# Designing a minibinder against LEUNIG

The surface this binder covers on LEUNIG, a transcriptional corepressor from seed plants, is a set of strands bearing aliphatic and aromatic side chains, bordered by polar and charged loops. The 81-residue minibinder meets it with its second helix and several strands and loops. The structures and outcomes here are all model predictions, untested by experiment.

Target sequence: MQGHAKDIQSVCWDSAGDYLASVSEDAVRIWSFTSGQDGEFVNELNCSGNKFQTCVFHPAHPSLLVIGCYESLELWDIREKNAMTFNNAHDGLIAALAASSATGKVASVSHDRLVKLWK

Starting binder: GLSQAERRARFREYLSQIKNPEIRRRAQLFVDFLTSDEATLDVERRGDDLVITVRRPDGTYEMTVDLADPNAEPRYRVIRN

Predicted starting complex, target first:
Amino acid sequence: MQGHAKDIQSVCWDSAGDYLASVSEDAVRIWSFTSGQDGEFVNELNCSGNKFQTCVFHPAHPSLLVIGCYESLELWDIREKNAMTFNNAHDGLIAALAASSATGKVASVSHDRLVKLWK
Amino acid sequence: GLSQAERRARFREYLSQIKNPEIRRRAQLFVDFLTSDEATLDVERRGDDLVITVRRPDGTYEMTVDLADPNAEPRYRVIRN
Repeated sequence: MQGHAKDIQSVCWDSAGDYLASVSEDAVRIWSFTSGQDGEFVNELNCSGNKFQTCVFHPAHPSLLVIGCYESLELWDIREKNAMTFNNAHDGLIAALAASSATGKVASVSHDRLVKLWK
Repeated sequence: GLSQAERRARFREYLSQIKNPEIRRRAQLFVDFLTSDEATLDVERRGDDLVITVRRPDGTYEMTVDLADPNAEPRYRVIRN
């Protein structure tokens, strides 16, 4: 699975294990494992401003990826070309994201010392 | 003021006025992703603009849809408390 122009910083699987997202600061690439043992490239989202840091797949919406971008979150349906951006979701670097299948929520943690919940 | 149930009913009514189905889906996702137990939804039409606002403890998130131009991209704004 190649194609990133810059170092890969993060990866995540969707809950079914069908898709893998790989994150570099300039792009998020999606790889499918539905048709075989090796990941096949599906789609990518290119950075339009803030550099990408991390991601998780949304636990309640198939194909929906939540991406941490410095202080912003991006919400990307991996079947689409563009993401929806929530600028200034935190007042500091988003250090990690977590998904909860039990609650259907995503948590973000930041250097602003806050944990936030998204549905 | 309106209850949150009434505000959601108004949102569903205004949502039907968004002619582009992709933008309609994004408006629904905007509201769903941002609306927690402590969030409040408000929807208002200002001329040809539909303004969708979600107020959260951490800030106010606004999406504006141009109802007169189905091809116009929505505009987004975040206002800190």

Each step is compared with the working design, meaning the best one so far. Replacements always refer to the binder.

## Step 1: L29E+L34F

Binder Leu29 rests on target Leu64, and binder Leu34 on target Phe86 and Trp118. Given L29E+L34F, the variant is expected to fall far short of the working design in binding. No reliable complex emerges. A carboxylate beside a leucine is plausibly costly, though the bulkier phenylalanine may contribute.

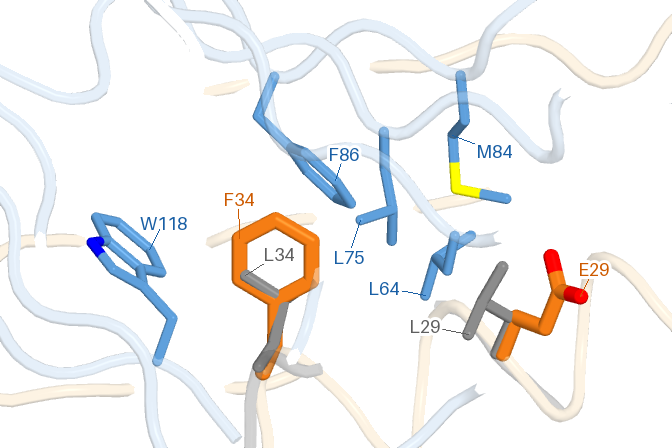
L29E+L34F overlaid on the earlier pose near target Leu64, Phe86 and Trp118, with old side chains gray, new ones orange and target residues blue. Dashes in these pictures mark polar contacts in a single prediction; only those that persist from model to model count as bonds in the text.

## Step 2: D32E+D58I+Y61L+R80Y

Binder Asp32 grazes target Lys119, Asp58 forms a salt bridge with target Lys116, and Tyr61 leans on target Trp118. Binder Arg80 hydrogen-bonds to the target backbone at Asn88 and His90 and pairs with Asp91. The predicted binding outlook is strongly negative. The binder's placement becomes uncertain. Two salt-bridging side chains go at once, but the blame cannot be divided among four replacements.

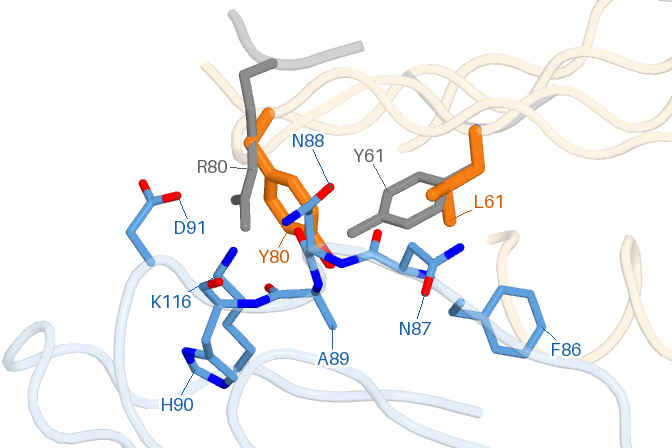
R80Y and Y61L overlaid on the earlier pose near target Phe86, Asn88, His90 and Asp91.

## Step 3: F33L+D58A

Binder Phe33 sits among target His58, Val66, Leu73, Leu75, Phe86, Trp118 and Lys119, while binder Asp58 pairs with target Lys116. For this variant, predicted binding deteriorates sharply. There is no dependable pose to inspect. Leucine probably underfills the ring's pocket, and alanine cannot form a salt bridge.

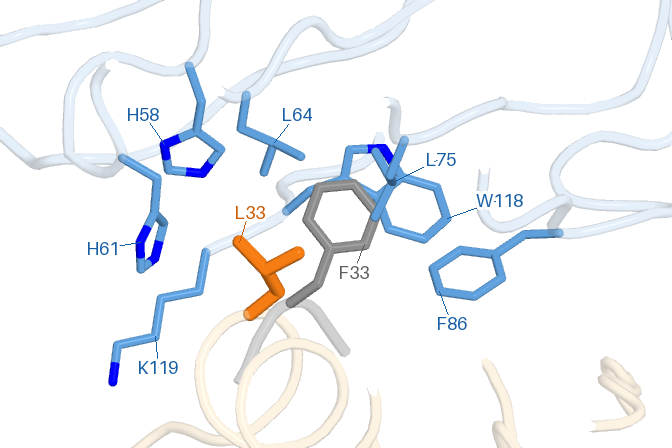
F33L among target His58, Leu75, Phe86 and Trp118.

## Step 4: L29A+D58S

Binder Leu29 covers target Leu64, and binder Asp58 offsets the charge of target Lys116. The variant probably binds far worse, according to the model. It finds no convincing position on the target. Both side chains shrink, so lost hydrophobic contact, lost charge pairing or both could be responsible.

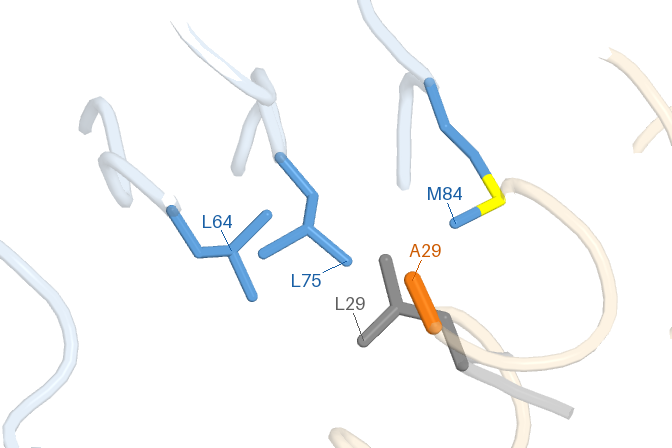
L29A beside target Leu64, Leu75 and Met84.

## Step 5: F33P+L34M

Binder Phe33 and Leu34 share target Phe86 and Trp118, and the Phe33 backbone hydrogen-bonds to that of target Lys119. Given F33P+L34M, binding is expected to fall well below that of the working design. The docking is unresolved. Proline removes both the ring and the backbone NH, and may distort the helix; methionine's part is unknown.

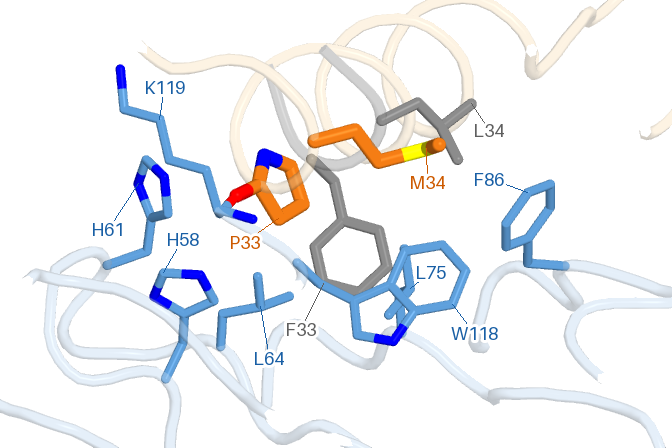
F33P and L34M near target Leu75, Phe86, Trp118 and Lys119.

## Step 6: D32Y+F33N

Binder Asp32 only brushes target Lys119, whereas binder Phe33 occupies the hydrophobic pocket. The computed outlook for binding is very poor. No trustworthy interface forms. Asparagine is the likelier culprit, since a small polar amide is a poor match for leucines and aromatic rings.

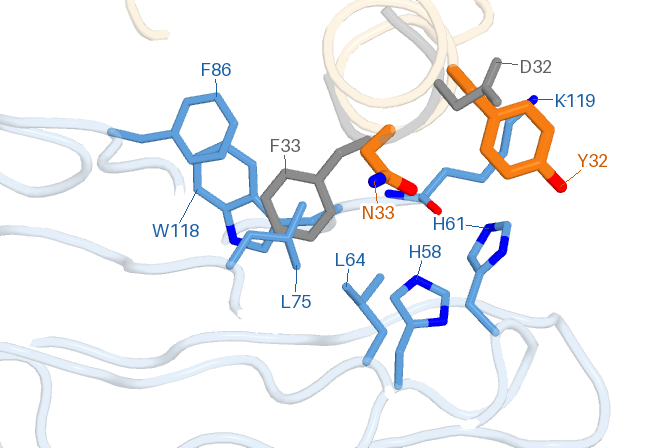
D32Y+F33N overlaid on the earlier pose near target Leu75, Phe86, Trp118 and Lys119.

## Step 7: R26V+Y61F

Binder Arg26 lies along target Met84, and binder Tyr61 against target Trp118. For this variant, modelled binding drops steeply. The model cannot place it with confidence. Valine has less reach than arginine and suits helices less well, which may matter more than the lost tyrosine hydroxyl.

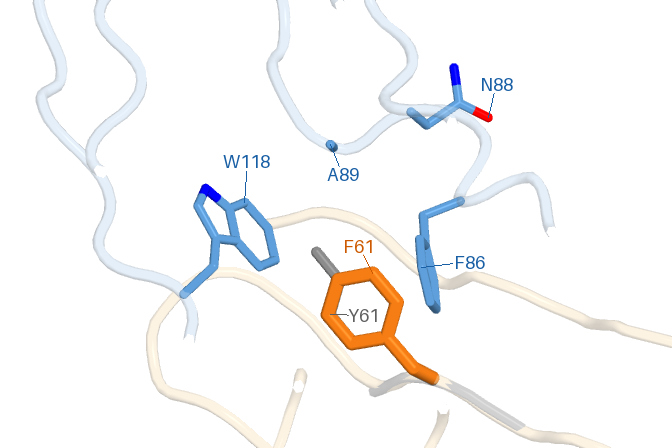
Y61F overlaid on the earlier pose near target Phe86 and Trp118.

## Step 8: L29F+Y61F

Binder Leu29 meets target Leu64, and binder Tyr61 meets target Trp118. The variant is predicted to bind much worse. Its pose is again unreliable. A rigid ring may not fit where Leu29 sits, but Y61F, shared with the previous step, cannot be cleared on this evidence.

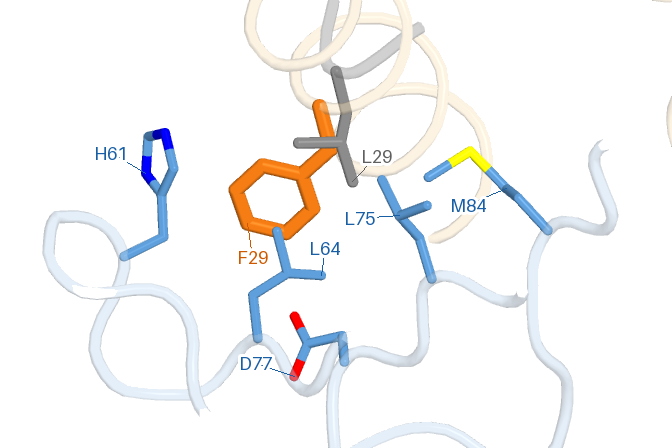
L29F near target His61, Leu64, Leu75 and Met84.

## Step 9: E22R+R80Q

Binder Glu22 sits close to the like-charged target Glu80. Binder Arg80 engages target Asn88, His90 and Asp91 but lies near positive Lys116. Given E22R+R80Q, the variant is expected to surpass the working design in binding, and both replacements carry forward.

Binder Arg22 now rests against target Glu80, while binder Gln80 merely skims target Asn88. Elsewhere, binder Arg26 gains a hydrogen bond to the target Asn82 backbone, Arg25 loses its salt bridge to target Glu80, and Tyr61 moves from target Trp118 to Phe86. Relief of two charge repulsions could explain the gain, though neither replacement is tested alone.

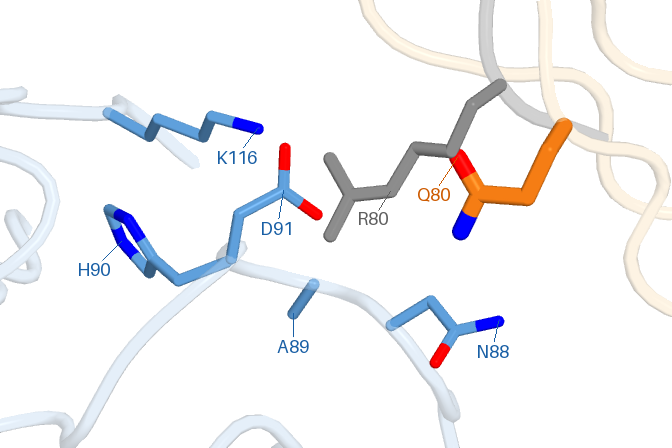
R80Q near target Asn88, His90, Asp91 and Lys116.

## Step 10: L34I+Y61P

Binder Leu34 touches target Phe86 and Trp118, and binder Tyr61 touches target Phe86. The predicted binding outlook is decidedly negative. No credible arrangement appears. Proline probably disrupts the binder's third strand as well as removing a ring, so this says little about isoleucine.

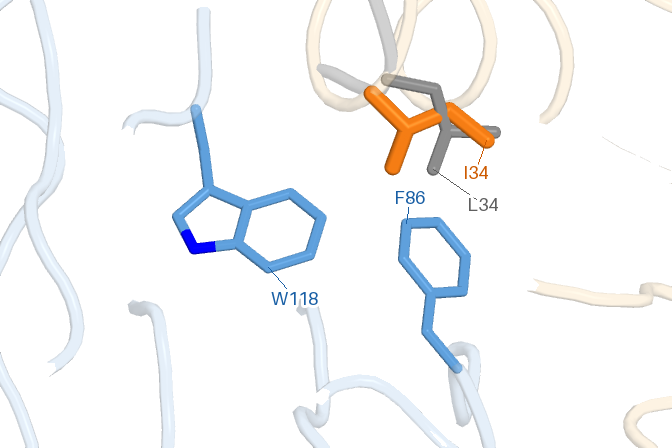
L34I beside target Phe86 and Trp118.

## Step 11: R22K+L29K

Binder Arg22 lies against target Glu80, and binder Leu29 against target His61 and Leu64. For this variant, predicted binding deteriorates greatly.

Binder Lys22 hardly reaches target Glu80. Binder Lys29 forms a salt bridge with target Asp77, but approaches positive Arg79 and gives up the leucine's packing. Binder Arg26 also loses its bond to target Asn82. The new ion pair apparently cannot cover these losses.

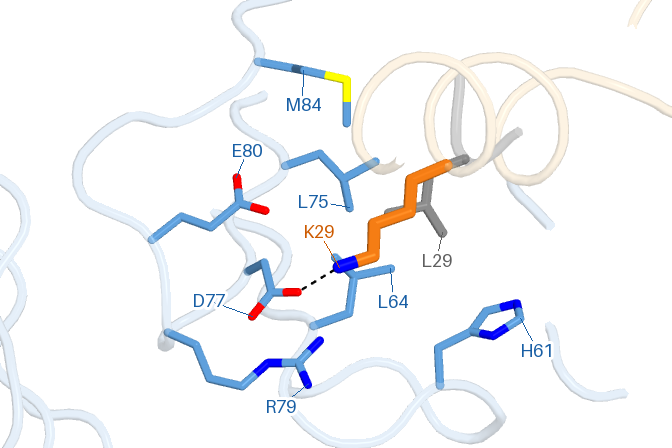
L29K near target His61, Leu64, Asp77 and Arg79.

## Step 12: T35S+V78S

Binder Thr35 grazes target Lys119, and binder Val78 leans on target Asn87. The variant probably binds better, by the model's estimate, and becomes the working design.

Binder Ser35 remains marginal, while Ser78 hydrogen-bonds to the target Asn87 backbone. A small hydroxyl suits an exposed polar loop, making V78S the likelier contributor, although the two are not separated.

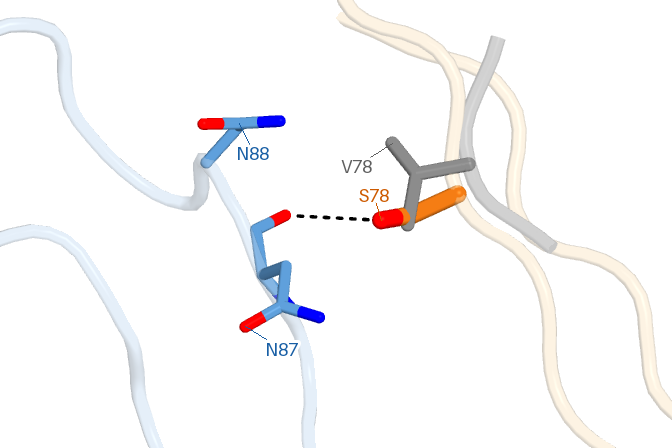
V78S beside target Asn87 and Asn88.

## Step 13: R22L+F33Q+R56W+D58E

Binder Arg22 and Asp58 form salt bridges with target Glu80 and Lys116, respectively. Binder Phe33 fills the pocket, and Arg56 lies on target Trp118. Given these replacements, binding is expected to trail the working design by a wide margin. The complex is poorly defined. A polar glutamine in the pocket and a lost ion pair at binder position 22 are both plausible causes.

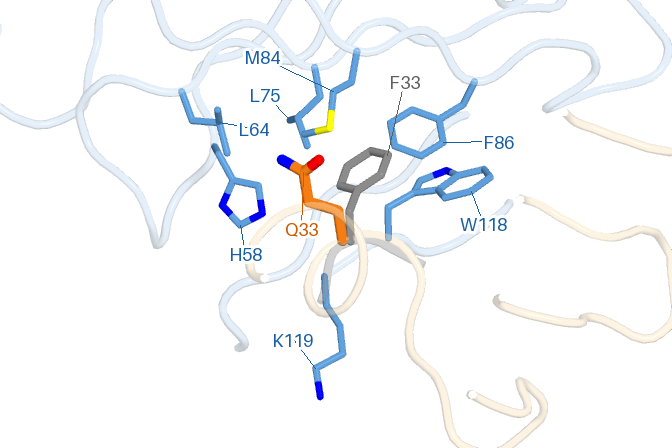
F33Q overlaid on the earlier pose near target Leu75, Phe86 and Trp118.

## Step 14: F33L+L34W

Binder Phe33 and Leu34 both press on target Phe86 and Trp118. The computed binding outlook is strongly unfavorable. No well-defined pose results. An aromatic ring next door apparently cannot substitute for Phe33, and tryptophan may itself be too large.

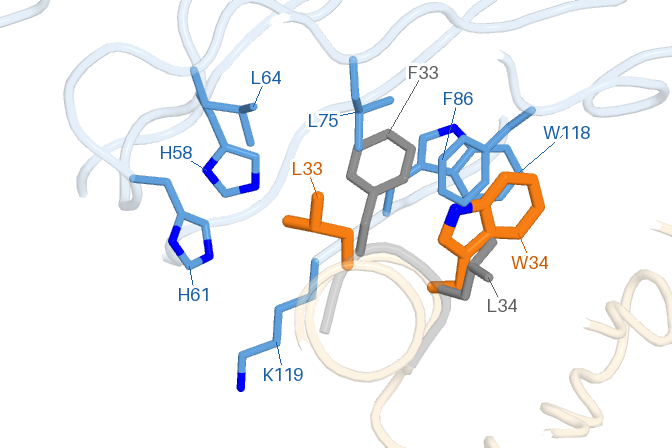
F33L+L34W near target Leu75, Phe86 and Trp118.

## Step 15: F30L+R56Y

Binder Phe30 contacts target Met84 and Phe86, and binder Arg56 contacts target Trp118. For this variant, predicted binding weakens.

Binder Leu30 keeps both partners, but Tyr56 scarcely meets target Trp118, and binder Asp58 no longer packs against target Lys116. New hydrogen bonds to target Asn87 and Asn88 seem not to compensate. Arginine's flexible, cationic side chain may suit the tryptophan ring better than tyrosine does.

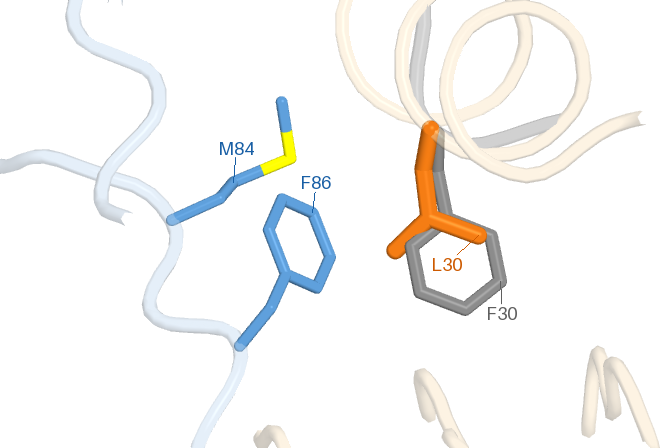
F30L beside target Met84 and Phe86.

## Step 16: R25N+Y61T+Y76F+Q80T

Binder Arg25 pairs with target Asp77, while Tyr61 and Tyr76 rest on target Phe86 and Met84, respectively. Binder Gln80 touches target Asn88 and hydrogen-bonds to Asp91. The variant is predicted to bind far worse.

Binder Thr61 and Phe76 keep those partners, but Asn25 makes no lasting contact and Thr80 only brushes target Asn88. Binder Ser78 also loses its hydrogen bond. Shorter side chains probably leave the polar rim out of reach.

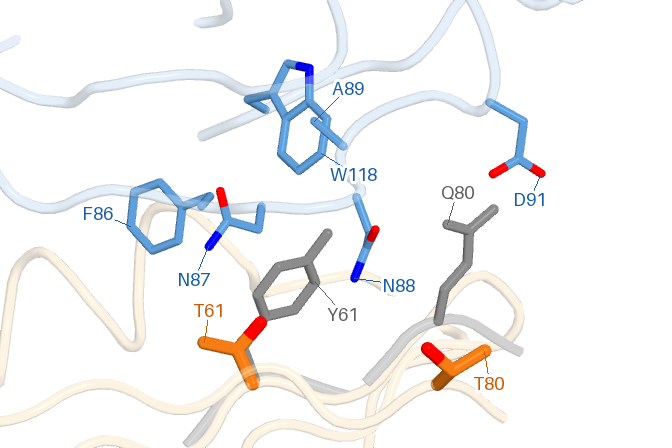
Y61T and Q80T near target Phe86, Asn88 and Asp91.

## Step 17: Q28E+L34P+Y61F+Y76I

Binder Gln28 has no persistent target contact. Binder Leu34 touches target Phe86 and Trp118, Tyr61 touches target Phe86, and Tyr76 touches target Met84. Given these replacements, the variant is expected to outdo the working design in binding, and all four carry forward.

Binder Glu28 stays off the interface, Pro34 and Ile76 retain their partners, and Phe61 spans target Phe86 and Trp118. Binder Phe30 loses contact with target Met84, and binder Gln80 stops packing against target Asn88. Proline may stiffen the loop after the helix, and Phe61 may improve aromatic packing. Y61F also appears in steps 7 and 8, so its value may depend on context, and no single replacement earns the credit.

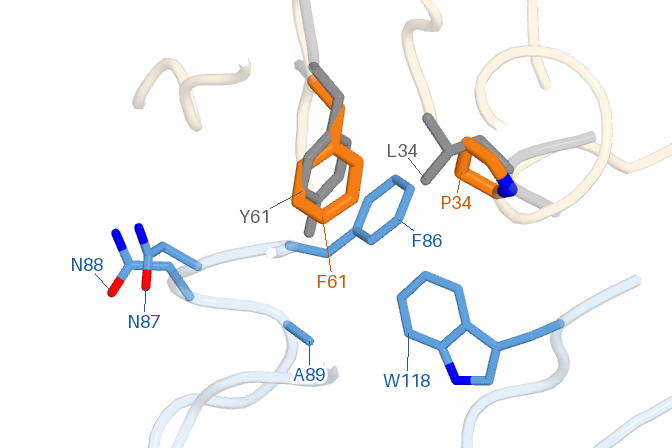
Y61F and L34P near target Phe86 and Trp118.

## Step 18: D58N+I76L

Binder Asp58 forms a salt bridge with target Lys116, and binder Ile76 sits on target Met84. The predicted binding outlook is negative, so the working design stays.

Binder Asn58 offers target Lys116 only a neutral hydrogen bond, while Leu76 still meets target Met84. The lost charge is a likely cause, though leucine also favors strands less than isoleucine does.

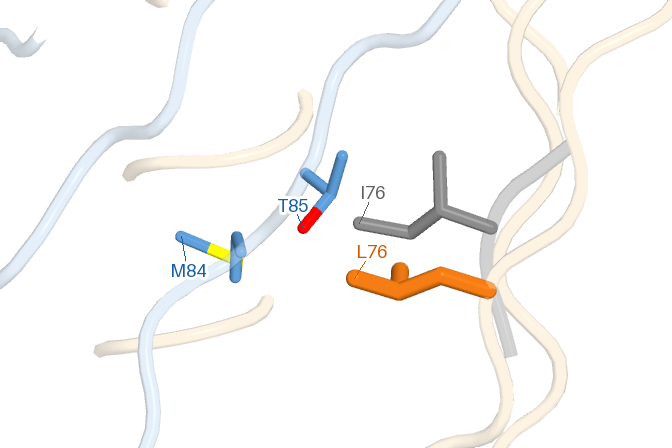
I76L beside target Met84 and Thr85.

## The resulting design

The best design overall comes from step 17 and carries E22R+Q28E+L34P+T35S+Y61F+Y76I+V78S+R80Q. It is predicted to bind far better than the starting binder, with a confidently modelled interface.

Final binder: GLSQAERRARFREYLSQIKNPRIRRRAELFVDFPSSDEATLDVERRGDDLVITVRRPDGTFEMTVDLADPNAEPRIRSIQN

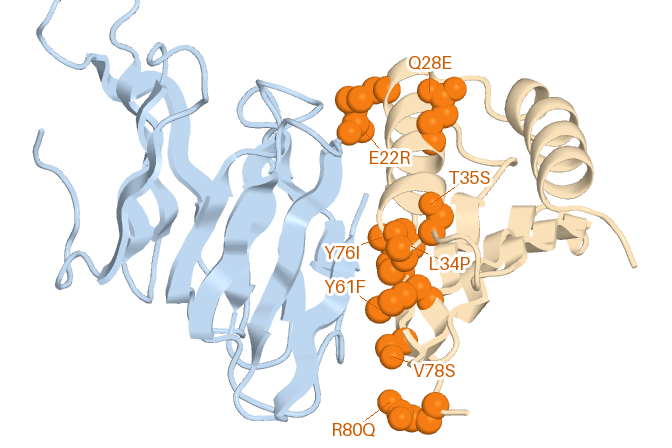
The whole final complex, with the target pale blue, the binder pale orange and side chains that differ from the start as orange spheres.

## What this target wants

The predictions favor a hydrophobic center built on binder Phe33, seated among target Val66, Leu73, Leu75, Phe86 and Trp118. Binder Phe30, Pro34 and Phe61 add cover on those aromatic residues, with Arg56 along target Trp118. Aliphatic side chains suit binder positions 29 and 76, with Leu29 on target Leu64 and Ile76 on target Met84.

At the rim, they favor binder arginines at 22 and 25 facing target Glu80 and Asp77, and an aspartate at 58 facing target Lys116. Binder Arg26 and Ser78 supply hydrogen bonds to the target's loop backbone.

They argue against smaller or polar residues at binder position 33, charge or a change of size at 29, loss of the aspartate at 58, and like charges facing each other. Every step combines replacements, so these preferences are inferences, best supported where several variants agree.